# Swaps in a minibinder against chloroplast IF-1

The target is translation initiation factor IF-1, chloroplastic, from Mesangiospermae.

Target sequence: MKEQKWVHEGLITESLPNGMFRVRLDNEDLILGYISGRIRRSFIRILPGDRVKIEVSRYDSTRGRIIYRLRNKDSND

Starting binder: SEEEKRLYLEAMNMMETAPEIYAQPGNPSIRDIRAKIKLAEKRLKALKNRKNRSDDIEFTISMYEDILVYLYMILARALANQ

Predicted complex (target, then binder):
């Protein structure tokens, strides 16, 4: 049953220093995300315009943890 | 719990401030980097040893793991630049 209910999808709108990013969630909220260690170790480049999956803690809905870059998303508008 | 929130906030602060430390001329020192690694390892060990781990605790565990990945990369670069 644990389907990662904390995971949202969003669009990267701005790159910030050191792997931090501004993310517009599908619900239009703007939050700040950092790239997960897995993404950082894999050298996956995250750029403005990319769609990502981001985990958000209930302790602070304005911050998140970017866990995936959605690669084949040009067809998922 | 308030302690769980505090641990989350500490982890997020460590992640957010690490870039500023690295970007400063002449820093971070190897000693400072190692101290942050020790703190993150201590927090991670304590969190993983909890008998019951809520989804919120699991989230914070993932954050400290992410911090350690980043700090190890910072340390390696700092050692290479000495």
């Amino acid at each position: 049953m644990k389907e990662q209910k904390w995971v949202h999808e969003g669009l990267i709108t701005e790159s910030l220093p050191n792997g931090m990013f501004r993310v517009r969630l599908d619900n239009e909220d703007l939050i700040l995300g950092y790239i997960s260690g897995r993404i950082r170790r894999s050298f996956i480049r995250i750029l403005p315009g990319d769609r990502v999956k981001i985990e958000v803690s209930r302790y602070d809905s304005t911050r998140g943890r970017i866990i995936y870059r959605l690669r084949n998303k040009d067809s998922n508008d | 719990s308030e302690e769980e929130k505090r641990l989350y906030l500490e982890a997020m602060n460590m992640m957010e401030t690490a870039p500023e430390i690295y970007a400063q001329p002449g820093n971070p020192s190897i000693r400072d980097i190692r101290a942050k690694i020790k703190l993150a390892e201590k927090r991670l060990k304590a969190l993983k040893n909890r008998k019951n781990r809520s989804d919120d605790i699991e989230f914070t565990i993932s954050m400290y793991e992410d911090i350690l990945v980043y700090l190890y990369m910072i340390l390696a670069r700092a050692l290479a630049n000495q």

All structures and binding outcomes here are computed predictions, not measurements.

## 1. K5->Y + M15->F

Introduced into the binder, K5->Y + M15->F gives a lower predicted affinity. Both new rings, in helix 1, keep the old partners: binder Y5 lies against target Y59, and F15 against target Y34. However, binder E4 loses its hydrogen bond to Y59. That loss may contribute, though neither swap can be blamed alone. The starting design remains the current lead.

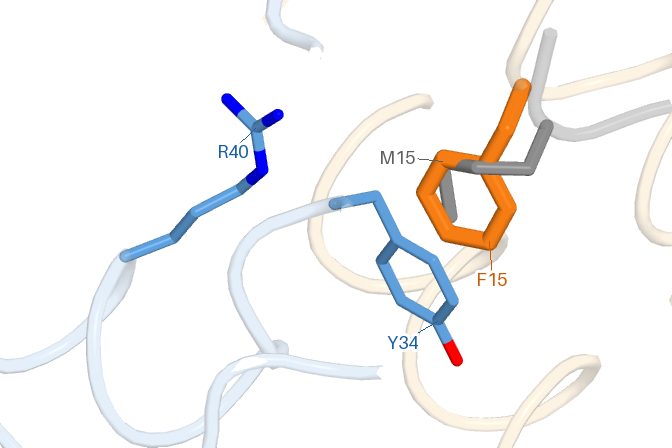
M15->F near target Y34 and R40, with the old side chain gray, the new one orange and target residues blue. Dashes in these pictures mark polar contacts in a single prediction; the discussion ignores those that don't recur across predictions.

## 2. Y8->Q + S62->Y

The Y8->Q + S62->Y mutant should bind far less avidly than the current lead. No reliable pose emerges. In the lead, Y8 in helix 1 spreads across target S57, Y59 and D60, while S62 in helix 3 sits against target R65. Losing a broad ring at one position or crowding the other could each be responsible.

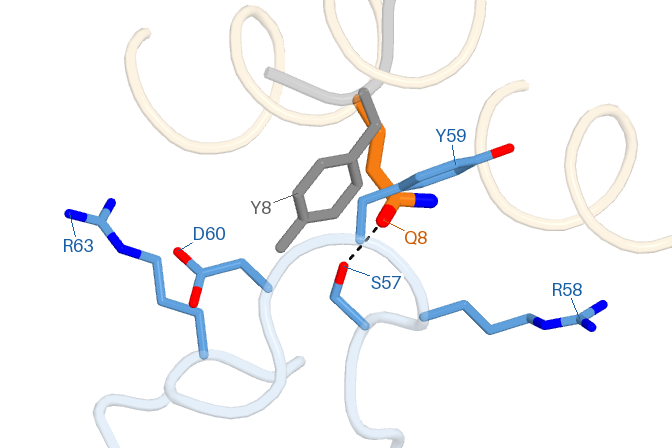
Y8->Q with target S57, R58, Y59, D60 and R63.

## 3. S62->N + V69->W

Predicted affinity following S62->N + V69->W turns out lower. Binder N62 still meets target R65. Further along helix 3, V69 rests on target G37 and R41, whereas tryptophan lies on R40 and R41. Binder D66 also stops packing against G37, and binder M73 leaves R40. The large ring may hold the helix away from the glycine, although the swaps are not separated.

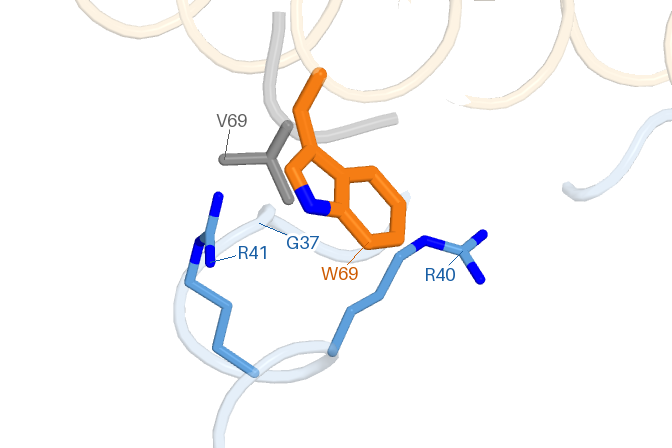
V69->W with target G37, R40 and R41.

## 4. D55->W + S62->D

When D55->W + S62->D is modeled, the complex is essentially unaffected. Binder position 55, in helix 3, gives up a salt bridge to target K2 but stays against target W6. Binder D62 gains a salt bridge to target R65 while approaching the like-charged target E55. These effects may cancel, and neither swap is kept.

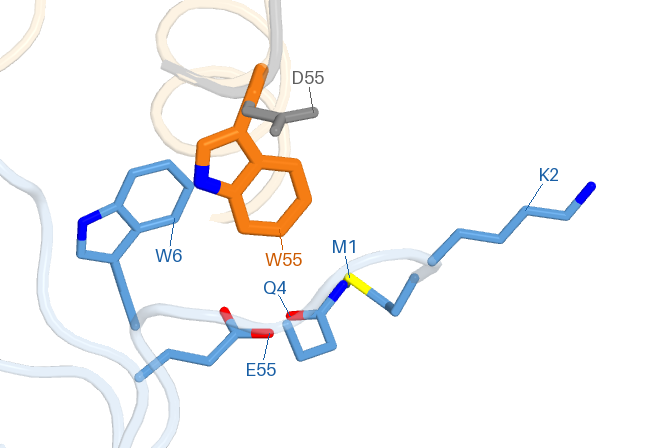
D55->W with target M1, K2, Q4, W6 and E55.

## 5. E4->L

Placed in helix 1, E4->L gives a severely compromised predicted affinity. The binder's glutamate both packs against target Y59 and hydrogen-bonds to it. Leucine cannot form that side-chain bond and only grazes the ring. Farther away, binder D66 loses its hydrogen bond to target Y34, and binder F59 leaves target V56. This suggests that E4 helps seat the whole interface.

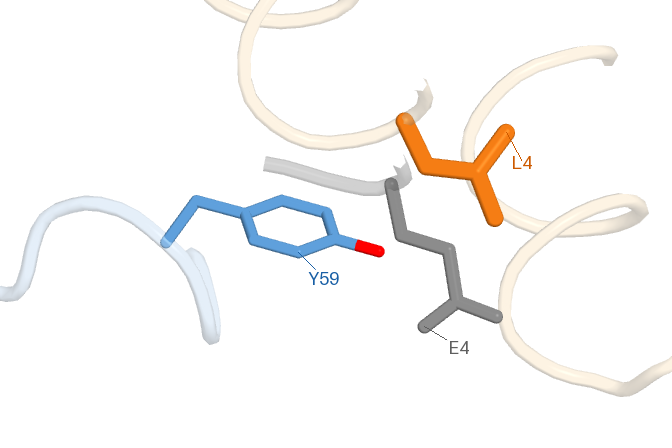
E4->L beside target Y59.

## 6. D66->Y + V69->W

The D66->Y + V69->W mutant is expected to bind much less avidly than the current lead, and no dependable pose is found. Binder D66, in helix 3, normally hydrogen-bonds to target Y34 and the G37 backbone and forms a salt bridge with R65. Tyrosine removes the charge and adds bulk. V69->W still allowed a pose in variant 3, which points toward D66->Y or the two rings together.

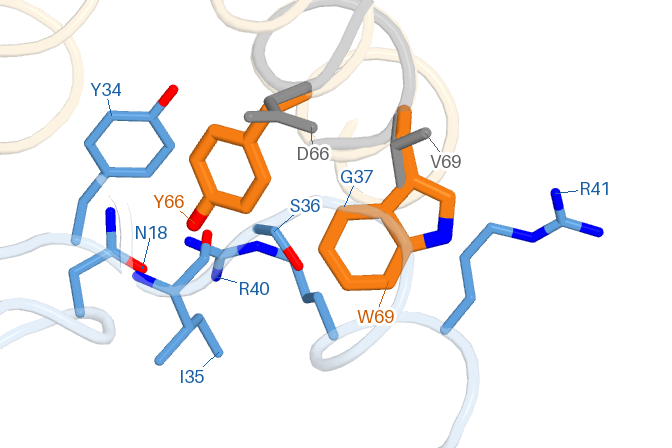
D66->Y + V69->W laid onto the earlier design's pose, near target Y34, G37, R40 and R41.

## 7. F59->W + M63->I

Computed affinity following F59->W + M63->I is much lower. Binder F59, in helix 3, covers target E55, V56 and S57. Tryptophan keeps E55 but trades the other two for R65. Binder position 63 hardly reaches the target with either side chain. New hydrogen bonds form to target R63 and R65, yet they seem not to compensate, perhaps because the larger ring fits this patch poorly.

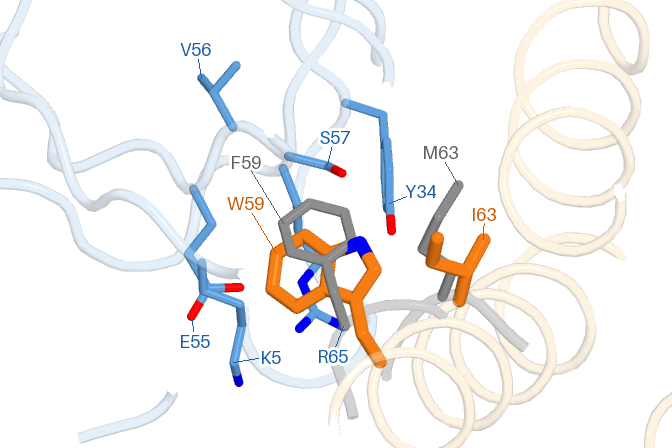
F59->W + M63->I with target Y34, E55, V56, S57 and R65.

## 8. M15->Y + D66->N

When M15->Y + D66->N is modeled, the complex is strongly destabilized. It has no trustworthy pose. Both original binder residues touch target Y34, from different helices. Asparagine is close to aspartate in size but cannot form the salt bridge with target R65, and tyrosine is stiffer than methionine. Either swap could account for the drop.

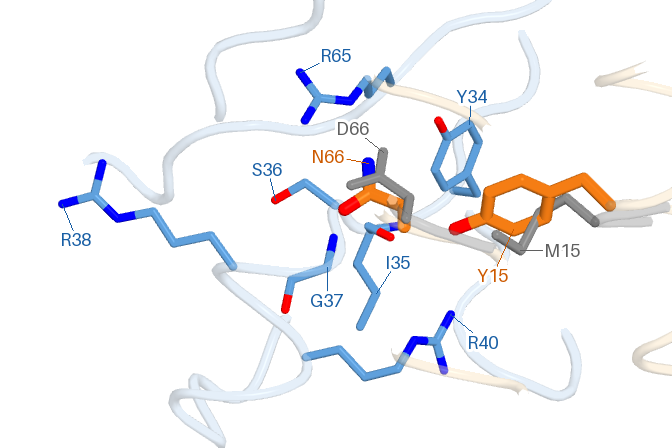
M15->Y + D66->N laid onto the earlier design's pose, near target Y34, G37 and R65.

## 9. E4->I

Introduced into the binder, E4->I sharply reduces predicted affinity. Like leucine, isoleucine scarcely reaches target Y59 and offers it no side-chain hydrogen bond. Binder M12 also slips off target Y34. With both hydrophobic replacements faring badly as single swaps, the reach and polar tip of glutamate appear to matter more here than nonpolar surface.

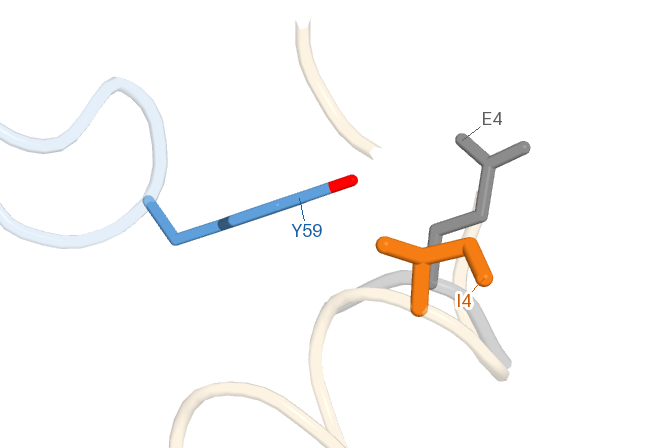
E4->I beside target Y59.

## 10. D55->E

The D55->E mutant should bind about as well as the current lead. The longer acid still lies against target W6 but, despite keeping its charge, loses the salt bridge to target K2. The backbone of binder S1 picks up a hydrogen bond to target Y59. The K2 bridge looks dispensable, and the lead stays as it is.

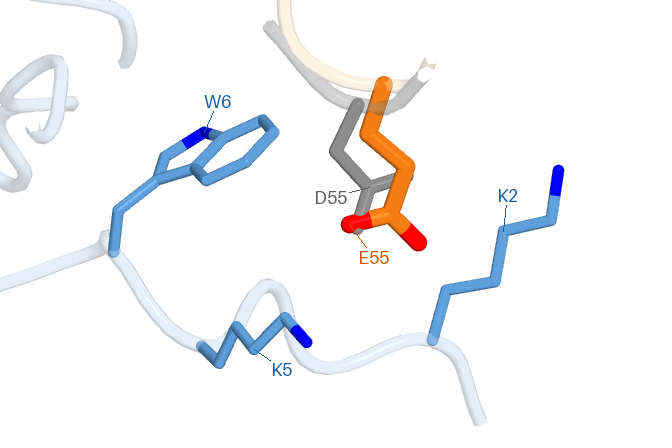
D55->E with target K2, K5 and W6.

## 11. D55->L

Predicted affinity following D55->L is essentially unchanged. Leucine gives up both target K2 and W6 and touches target E3 instead. Binder position 55 has now accepted aromatic, acidic and aliphatic replacements. It faces the target's N-terminal stretch, which may be flexible enough to accommodate them all without rewarding any.

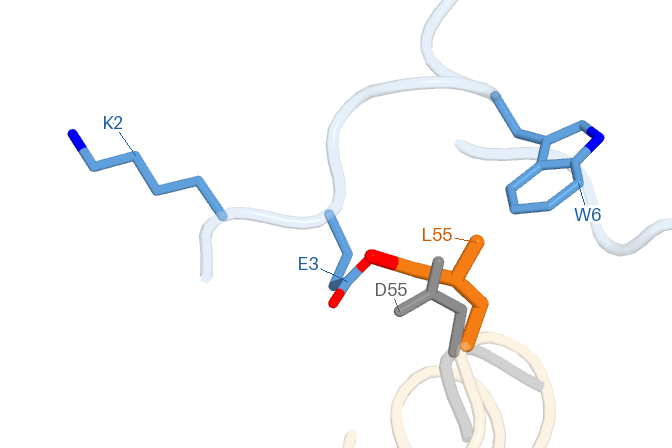
D55->L with target K2, E3 and W6.

## 12. M15->P + F59->I

When M15->P + F59->I is modeled, the complex is greatly destabilized, leaving no credible pose. Proline lacks the backbone NH that helix 1 needs and removes the methionine lying against target Y34. Isoleucine at binder position 59 is shorter and may not span target E55, V56 and S57 as phenylalanine does. Their shares of the loss are unknown.

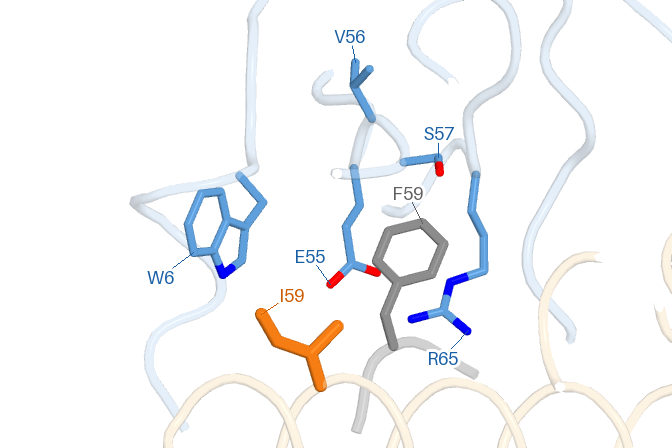
F59->I with target W6, E55, V56, S57 and R65.

## 13. E20->A + Q24->R

Introduced together, E20->A + Q24->R improve predicted affinity. Neither binder position, 20 in helix 1 or 24 in the following loop, holds a steady contact with the target before or after. Binder S1 gains a backbone hydrogen bond to target Y59, but it also did so in variants 4 and 10 without benefit. The contacts therefore do not explain the gain. Both swaps carry forward in the current lead.

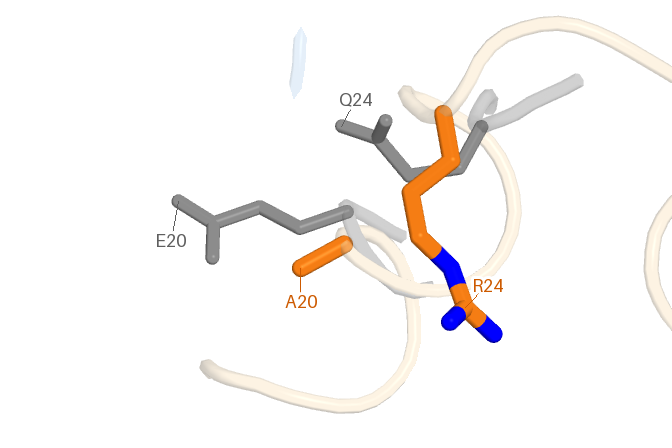
E20->A + Q24->R, with no target residue close enough to be drawn.

## 14. S1->T

The S1->T mutant should bind far less avidly than the current lead. At the binder's N-terminus, threonine keeps the same backbone hydrogen bond to target Y59 that serine makes. The added methyl group might alter how helix 1 begins, but the contacts offer no explanation for so large a drop. Serine stays.

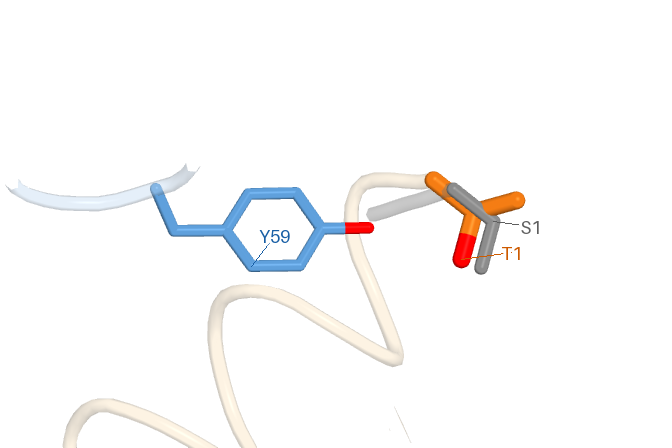
S1->T beside target Y59.

## 15. M15->G + Y70->F

Computed affinity following M15->G + Y70->F falls steeply, and the pose can no longer be assigned with confidence. Glycine removes the side chain that meets target Y34 and tends to loosen helices. Binder Y70, in helix 3, lies against target R40, and phenylalanine keeps its ring but drops the hydroxyl. The glycine is the more drastic change, though neither is tested alone.

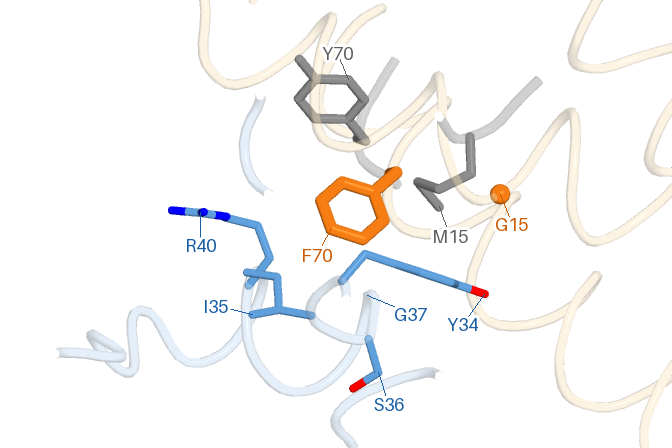
M15->G + Y70->F with target Y34, I35, S36, G37 and R40.

## 16. D56->F

When D56->F is modeled, the complex is destabilized. Binder D56, in helix 3, forms a salt bridge with target R58 and packs against R58 and Y59. Phenylalanine keeps only Y59, while binder S1 and E4 both lose their hydrogen bonds to that tyrosine. The swap probably costs both a charge pair and the arrangement around Y59, outweighing new hydrogen bonds to target W6 and D60.

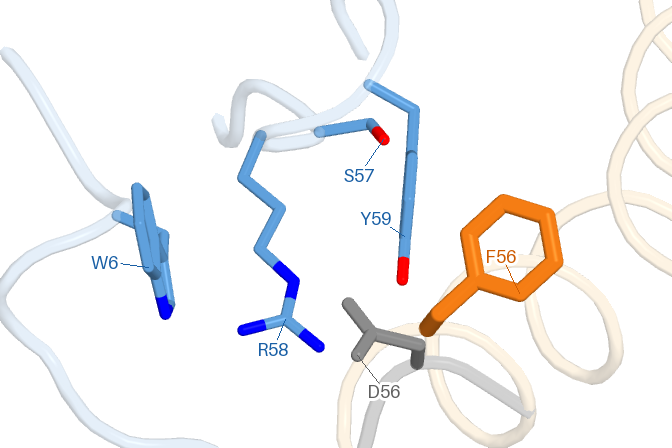
D56->F with target W6, S57, R58 and Y59.

## 17. E16->M + V69->D

Introduced into the current lead, E16->M + V69->D gives a roughly conserved predicted affinity. In helix 1, binder position 16 exchanges a salt bridge with target R63 for packing against target M20. Binder D69 stays on target G37, leaves R40 and gains a salt bridge with R41. One charge pair may offset the other, or both positions may simply be tolerant. Neither swap is kept.

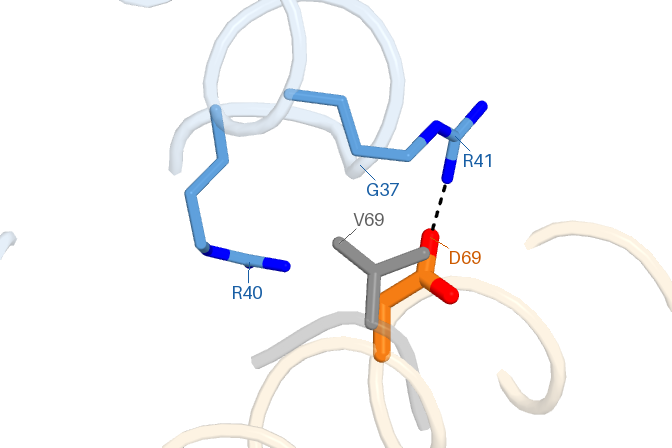
V69->D with target G37, R40 and R41.

## 18. P19->V

The P19->V mutant should bind the target more avidly than the current lead. In helix 1, the binder's proline touches target N18, whereas valine rests on the neighbouring G19. Binder Y22 now reaches target R40, and binder Y70 packs against target I35 and hydrogen-bonds to its backbone. Restoring a backbone NH may let the helix settle so that both tyrosines engage. The swap is kept.

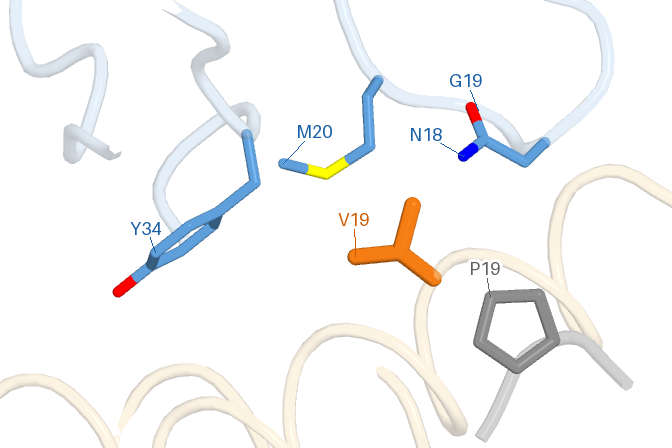
P19->V with the old binder laid onto the new pose, near target N18, G19, M20 and Y34.

## What this target wants from a binder

The best design is variant 18, which differs from the start by P19->V + E20->A + Q24->R. Its predicted binding is far better than the starting design's, and its interface is modeled with confidence.

Final binder: SEEEKRLYLEAMNMMETAVAIYARPGNPSIRDIRAKIKLAEKRLKALKNRKNRSDDIEFTISMYEDILVYLYMILARALANQ

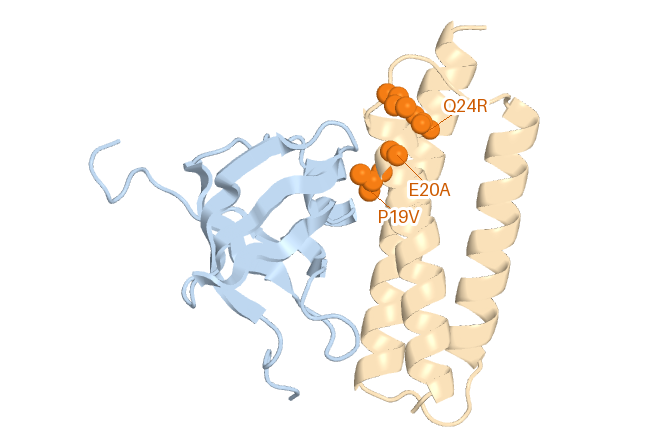
The final complex, with the target pale blue, the binder pale orange and the side chains that differ from the start as orange spheres.

Around target Y59, the predictions favor a cluster of binder residues: serine at 1, hydrogen-bonding glutamate at 4, and aspartate at 56, paired with target R58. Single swaps support each of these. Binder Y8 and F59 add aromatic cover over the adjoining surface, though both were changed only alongside other swaps.

Around target Y34, G37 and R65, they favor binder D66, a short acid that combines hydrogen bonds with a salt bridge, and flexible M15 against Y34. This evidence also comes from paired swaps. Valine is preferred to proline at binder position 19, and with it Y22 and Y70 both lie against target R40. A20 and R24 are favored as a pair, for reasons the contacts do not reveal.

Binder position 55 is permissive, and small or acidic side chains appear acceptable at 62 and 69. The predictions argue against hydrophobic replacements for E4 or D56 and against threonine at 1. More tentatively, they disfavor removing the charge at 66, resizing F59, putting proline, glycine or a ring at 15, and placing large rings at 62 or 69.